Mutations in a minibinder against a phage gp6-like head-tail connector protein

The target is the phage gp6-like head-tail connector protein from Delftia.

Target sequence: MARRLSYTGPPVLTAELVAQWCREHVDDLQRELVDGVIVPAVTQMCESETGAAIREAQYQEDWTAAERADGVLDVGQVKSITSVHILRAGAAPEPFTEYELGQDQRVAWLEFPGGRPAGALRVQYLAGVDLEAYPAVKTWLLLQAGTLYQQRESLIVGGTVTDLPLKFLGHMLAEIIVPTRF

Starting minibinder: MKLEEFKEELKKAGEEYKNNPEKFEEKARELGFEEDVFDSNPFIGIKILILEEPPSEEIAEEDPSPGALAILFEDRLELFFAKSGKAYELL

A model of the two together, with the target as the first chain:
């Protein structure tokens, strides 16, 4: 439902931090692999597991007139609403500004003080996690990055890569997991 | 042993980690931690200890799904504790 338009923030892990985690001298680190493959992979894994934006990005979602009576957004860790537009057939999207952002630590929603406008809506918003506020999530990312780096020769040649089988990993992400919508 | 007492014992042992890492590991085993040998990596000096079962009947009654994760480096410890299925940093 929500579509990521573009990343707007930096990668969530730097090559220097990954090198420290792996006890590898930064000059010996395979930077292209880390920056180009490993960090994007663990970021996407974390986004898939949580339903939250991990790396800051701009998102768009379109609601039909019948959808989202509660105003809940698909992506967790919303920072701000960029815009809301009313979508009408045969017309340009019309800006709508009478909304307020509500949120808790897992989900965000739009509130409409004057009532939700009739018709379909296009909502664009900025989302991304504050890793300083969630050190368990940061450590989760580093554990996964270290595991992939440890197995880097298998990654390069297309061999098998083993995930961490820690049940505790689910607890590390629990605070930011977006509940499934029905 | 109650959940807060367990948490305080673990935190105290962790605060002494730099001075005596073997004592922390011994205490963690007494509290029910087990080594995750598949995820520990001796080549980069990481040992991982996991607690997945409540260490006492009192704790099981207070919180039936407590957990802890200890990541033992040569020169530091990262210690996470779960309450009600959510993890937070203990040290």
């Amino acid at each position: 439902m929500a579509r990521r338009l573009s990343y707007t923030g930096p990668p969530v892990l730097t090559a220097e931090l990954v090198a420290q985690w792996c006890r590898e001298h930064v000059d010996d680190l395979q930077r292209e692999l880390v920056d180009g493959v490993i960090v994007p992979a663990v970021t996407q894994m974390c986004e898939s597991e949580t339903g939250a934006a991990i790396r800051e990005a701009q998102y768009q979602e379109d609601w039909t007139a019948a959808e989202r009576a509660d105003g809940v957004l698909d992506v967790g860790q919303v920072k701000s609403i960029t815009s809301v537009h009313i979508l009408r057939a045969g017309a340009a999207p019309e800006p709508f500004t009478e909304y307020e952002l509500g949120q808790d630590q897992r989900v965000a929603w739009l509130e409409f003080p004057g009532g939700r406008p009739a018709g379909a809506l296009r909502v664009q918003y900025l989302a991304g996690v504050d890793l300083e506020a969630y050190p368990a999530v940061k450590t989760w990312l580093l554990l996964q990055a270290g595991t992939l780096y440890q197995q880097r020769e298998s990654l390069i040649v297309g061999g098998t890569v083993t995930d961490l089988p820690l049940k505790f990993l689910g607890h590390m992400l629990a605070e930011i997991i977006v509940p499934t919508r029905f | 042993m109650k959940l807060e007492e367990f948490k305080e014992e673990l935190k105290k042992a962790g605060e002494e980690y730099k001075n005596n890492p073997e004592k922390f590991e011994e205490k963690a085993r007494e509290l029910g931690f087990e080594e995750d040998v598949f995820d520990s990596n001796p080549f980069i000096g990481i040992k991982i200890l996991i607690l997945e079962e409540p260490p006492s009947e009192e704790i099981a009654e207070e919180d039936p799904s407590p957990g802890a994760l200890a990541i033992l480096f040569e020169d530091r410890l990262e210690l996470f504790f779960a309450k009600s299925g959510k993890a937070y940093e203990l040290l």

All structures and effects on binding described here come from computational prediction, not from laboratory measurement.

1. Mutating binder Arg76 to Phe and Phe80 to Thr is predicted to weaken binding. In the starting design, loop residue Arg76 only grazes the target's Trp21, while Phe80, on the third strand, lies against target Ala136, Thr139, Phe168 and Met172. The variant cannot be placed reliably on the target. A small, polar threonine would leave much of that largely hydrophobic patch uncovered, a plausible cause, although the mutations are not separated.

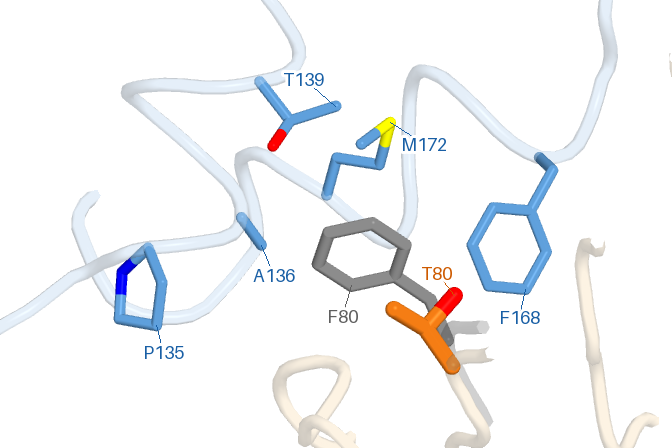
Phe80 to Thr, overlaid on the earlier design's pose near target Ala136, Thr139, Phe168 and Met172, with the old side chain gray, the new one orange and target residues blue. Dashes in these pictures mark polar contacts in a single prediction; the text goes by what most predictions agree on, which may be fewer bonds.

2. With binder Gly67 to Tyr, predicted affinity falls. The glycine, on the second strand, makes only marginal contact with target Phe168, and the variant has no dependable binding mode. Tyrosine adds bulk and restricts the backbone, but the contacts do not show why it fares poorly in this sequence.

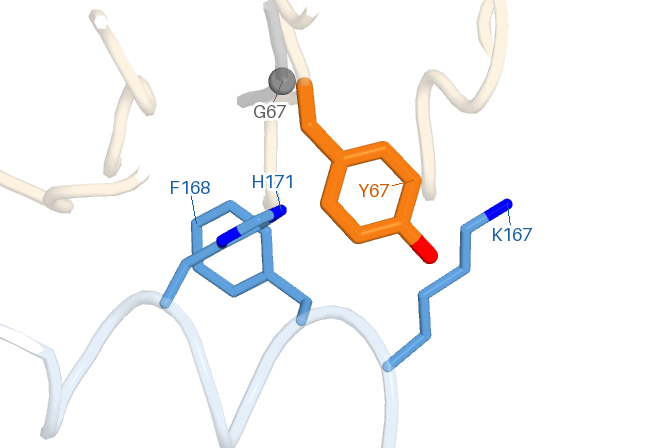
Gly67 to Tyr, with target Lys167, Phe168 and His171.

3. Binder Ile50 to Glu is predicted to be deleterious. The isoleucine, on the first strand, rests against target Leu166, and with glutamate the placement of the binder becomes uncertain. A carboxylate beside a leucine probably loses water without gaining a polar partner. The starting sequence remains the working design.

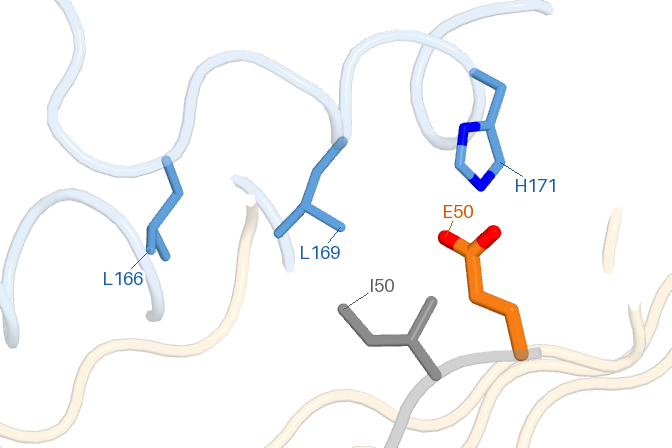
Ile50 to Glu, with target Leu166, Leu169 and His171.

4. Binder Asp39 to Ser together with Phe43 to Asn is predicted to strengthen binding. Both lie in a loop. Asp39 presses against the target's Leu164, Pro165 and Leu166, whereas serine only brushes them. Position 43 has no consistent target contact before or after. Removing a charge from beside this nonpolar target loop may help, though neither mutation can be credited alone. Both enter the working design.

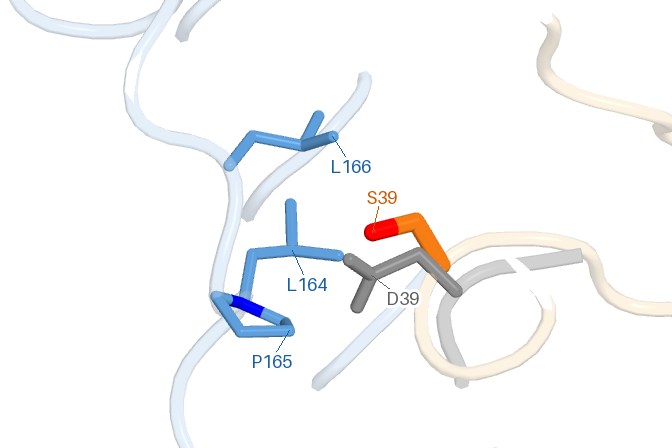
Asp39 to Ser, with target Leu164, Pro165 and Leu166.

5. For binder Ile50 to Val, predicted affinity is higher. In the working design the isoleucine leans on target Phe168, while the shorter valine makes light contact with Leu166 and Phe168. Nearby, binder Glu52 gains a hydrogen bond to the Phe168 backbone. Trimming the side chain while keeping it uncharged may let this part of the binder settle closer. Val50 is carried forward.

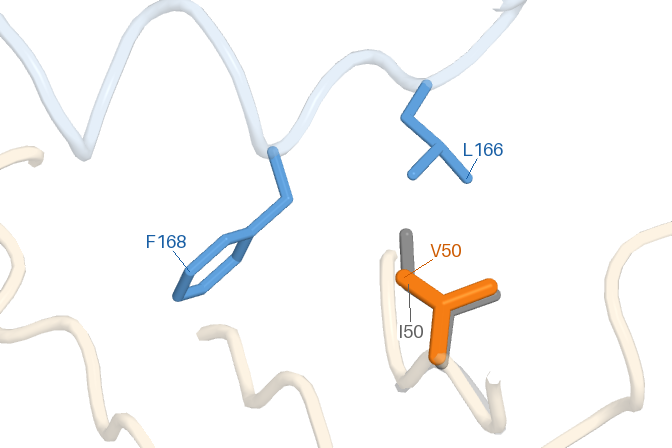
Ile50 to Val, with target Leu166 and Phe168.

6. Changing binder Phe73 to Tyr ranks far worse. This loop phenylalanine sits against target Trp21 and Arg23, and the tyrosine variant yields no trustworthy complex. The only addition is a hydroxyl, which suggests that the ring tip lacks either room or a hydrogen-bonding partner.

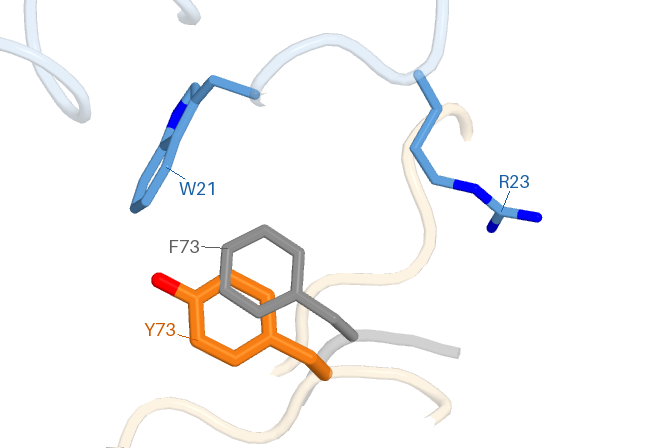
Phe73 to Tyr, with target Trp21 and Arg23.

7. When binder Asn43 to Tyr is combined with Leu69 to Phe, predicted affinity falls sharply. Asn43 has no regular target contact, but Leu69, on the second strand, nestles against target Phe168 and Met172. The modelled variant finds no convincing position. Crowding by a rigid ring at 69 is the likelier cause, since the starting design accommodates an aromatic residue at 43, but neither mutation is tested alone.

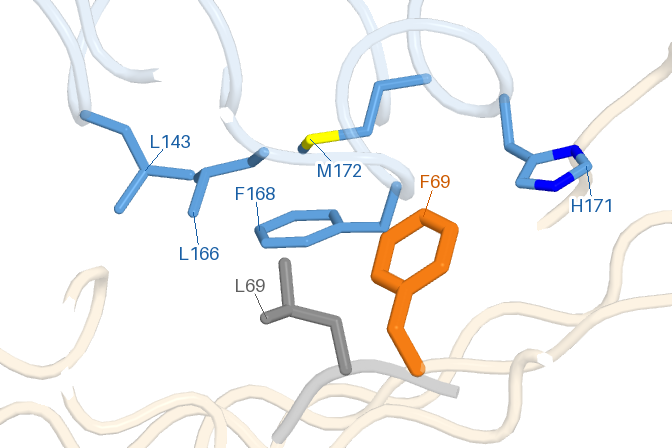
Leu69 to Phe, with target Leu143, Leu166, Phe168, His171 and Met172.

8. Binder Gly85 to Asn is predicted to be strongly deleterious. The glycine, in the loop before the fourth strand, hydrogen-bonds through its backbone to target His171. With asparagine, the arrangement of the complex is unresolved. The loop may depend on glycine's flexibility, or on the absence of a side chain, to approach the histidine.

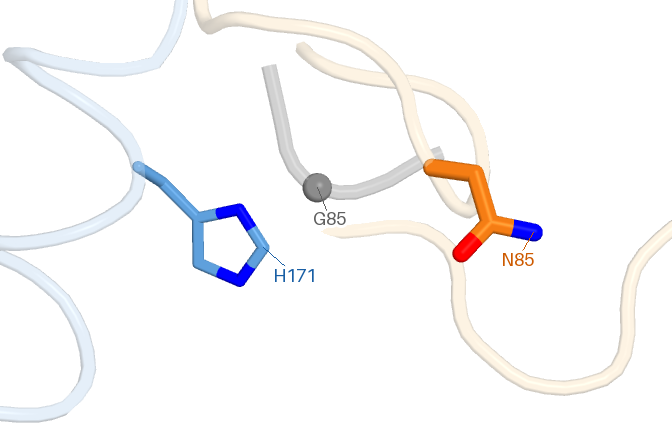
Gly85 to Asn, with target His171.

9. The variant with binder Ile71 to Leu and Lys86 to Trp ranks much worse. Ile71, on the second strand, contacts target Trp21 and Leu143. Lys86, on the fourth, touches target Ala174 and lies near the like-charged Arg106. The variant cannot be positioned with any certainty, so removing that potential repulsion brings no visible reward. Either leucine's different branching or tryptophan's bulk could be responsible.

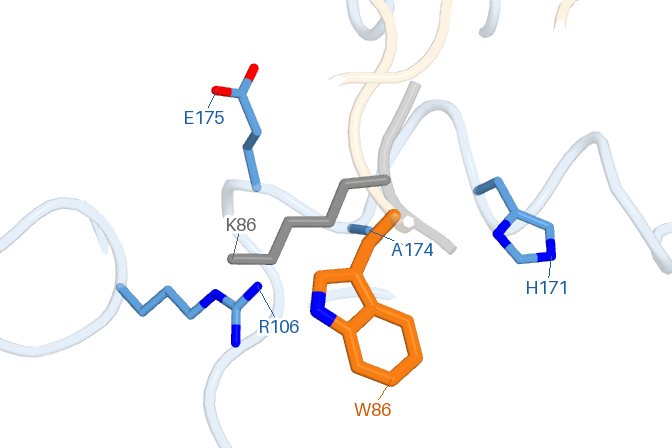
Lys86 to Trp, with target Arg106, His171, Ala174 and Glu175.

10. Binder Ile48 to Val is predicted to be neutral. Either side chain at this first-strand position only skims target Leu143 and Leu166, so the missing methyl group probably matters little. Elsewhere, binder Leu69 loses its contact with Met172 and binder Asp75 its salt bridge to Arg23, with no clear net cost. The working design keeps Ile48.

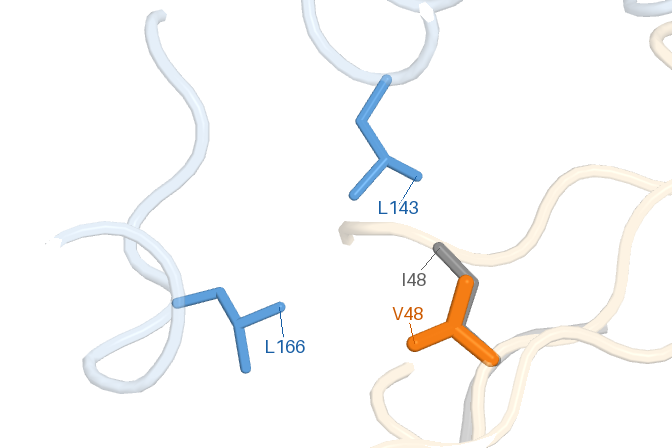
Ile48 to Val, with target Leu143 and Leu166.

11. With binder Glu78 to Gln, predicted affinity rises. Both residues hydrogen-bond from the third strand to target Thr139, and the salt bridge between binder Asp75 and target Arg23 disappears. The contacts alone do not account for the gain. One possibility is that a neutral amide serves the threonine equally well while being less costly to shield from water. Gln78 joins the working design.

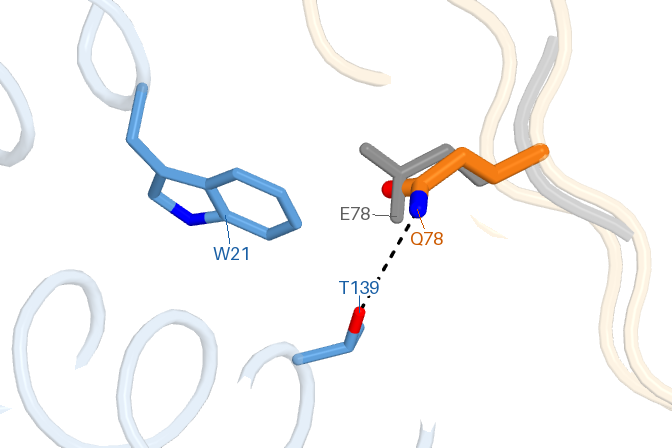
Glu78 to Gln, with target Trp21 and Thr139.

12. Binder Phe81 to Arg is predicted to weaken binding. This third-strand position has only glancing contact with target Phe168 in either form. The changes lie elsewhere: binder Leu69 gains contact with Leu166, but Val50 loses it, and Glu52 gives up its hydrogen bonds to the backbone of target Lys167 and Phe168. The phenylalanine may support the binder's own fold, so that a charged replacement shifts the neighboring strands.

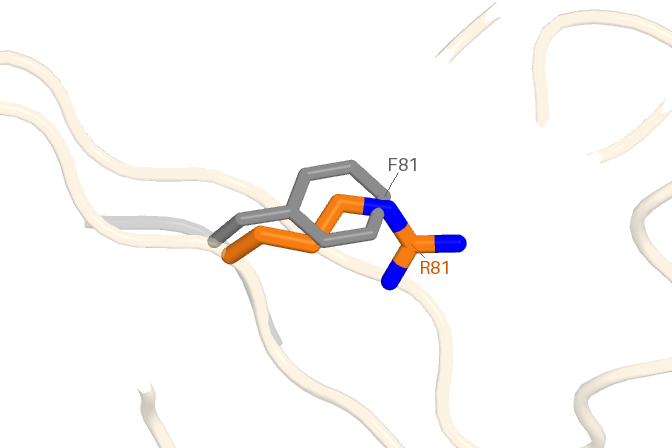
Phe81 to Arg, with no target residue near enough to be drawn.

13. For binder Ala82 to Val, predicted affinity is far lower. Valine still meets target Phe168 and His171 from the third strand, as alanine does. However, binder Glu52 loses both its packing against Lys167 and its hydrogen bonds to the Lys167 and Phe168 backbone. The branched side chain probably acts as a wedge, holding the binder away from this target helix.

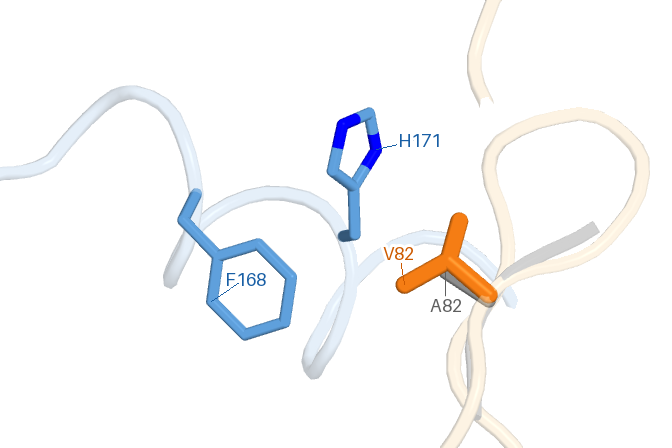
Ala82 to Val, with target Phe168 and His171.

14. Pairing binder Ile46 to Tyr with Val50 to Thr is predicted to be beneficial. Ile46, in a loop, contacts target Trp21, and tyrosine extends that coverage to Leu143. Thr50 sits more loosely against Leu166 than valine does, while binder Leu69 picks up contact with that leucine. Binder Asp36, Phe38 and Asn41 lose their packing against target Leu166, Pro165 and Gln150, respectively. The broader aromatic surface may outweigh these losses, though its effect is not isolated from the threonine's. Both mutations are kept.

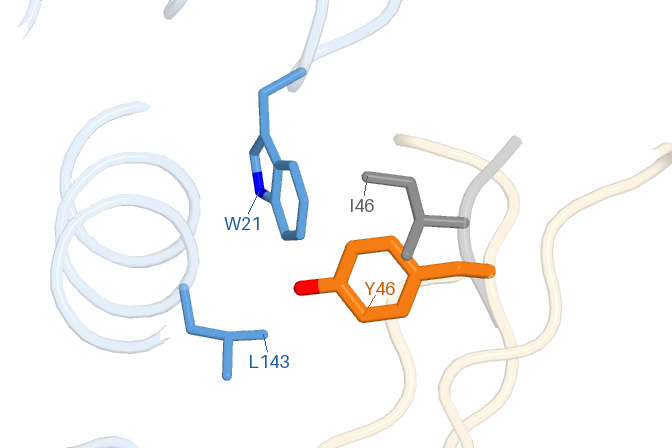
Ile46 to Tyr, with target Trp21 and Leu143.

15. Binder Gly67 to Tyr, now made in the updated working design, ranks better. Like glycine, the tyrosine has little contact with target Phe168. Its neighbor Pro66, however, comes to rest on target Lys167 and Phe168, and binder Asn41 gains a hydrogen bond to Gln150. The benefit therefore seems indirect, perhaps through positioning of the preceding loop. The same mutation ranks worse in variant 2, so its effect appears to depend on the mutations adopted since. Tyr67 is retained.

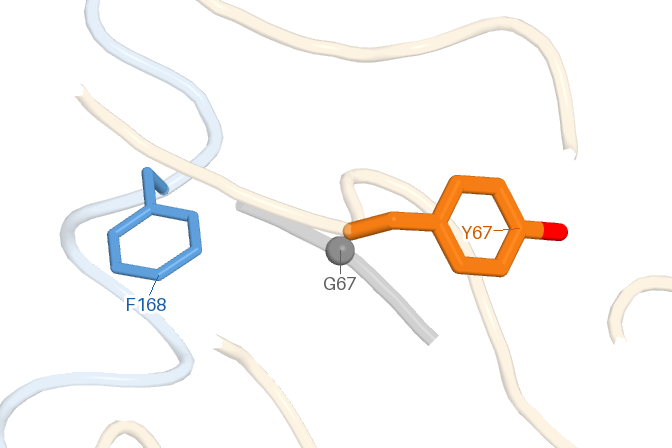
Gly67 to Tyr, with target Phe168.

Variant 15 is the best design overall. It ranks far better than the start and has a confidently predicted interface. It carries Asp39 to Ser, Phe43 to Asn, Ile46 to Tyr, Ile50 to Thr (by way of Val), Gly67 to Tyr and Glu78 to Gln.

Final minibinder: MKLEEFKEELKKAGEEYKNNPEKFEEKARELGFEEDVFSSNPNIGYKILTLEEPPSEEIAEEDPSPYALAILFEDRLQLFFAKSGKAYELL

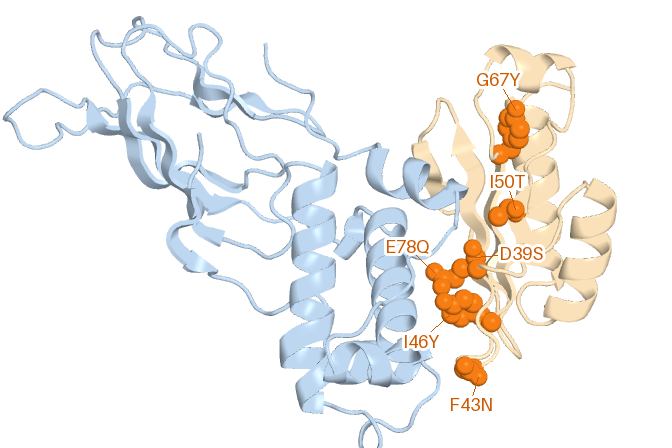
The whole final complex, with the target pale blue, the binder pale orange and side chains that differ from the start as orange spheres.

The predictions favor closely fitted hydrophobic side chains over the target's Phe168, His171 and Met172. Binder Leu69 and Phe80 cover Phe168 and Met172, while Pro66 and the small Ala82 and Ala87 lie against Phe168 and His171. The backbones of Pro66, Gly85 and Ala87 hydrogen-bond to that histidine. Around target Trp21 and Leu143, the favored arrangement is aromatic Tyr46 and Phe73 alongside aliphatic Ile71.

Beside target Leu166, the predictions favor binder Ile48 or a valine in its place, with small, uncharged residues at 39 and 50. The polar contacts of the final model include binder Asn41 with target Gln150, neutral Gln78 with Thr139, and acidic Glu74 with Arg23. Tyrosine at 67 is favored only in the later sequence.

The predictions argue against glutamate at binder position 50, tyrosine at 73, arginine at 81, valine at 82 and asparagine at 85. Phe69, Leu71, Thr80 and Trp86 also warrant caution, although each appears only alongside another mutation.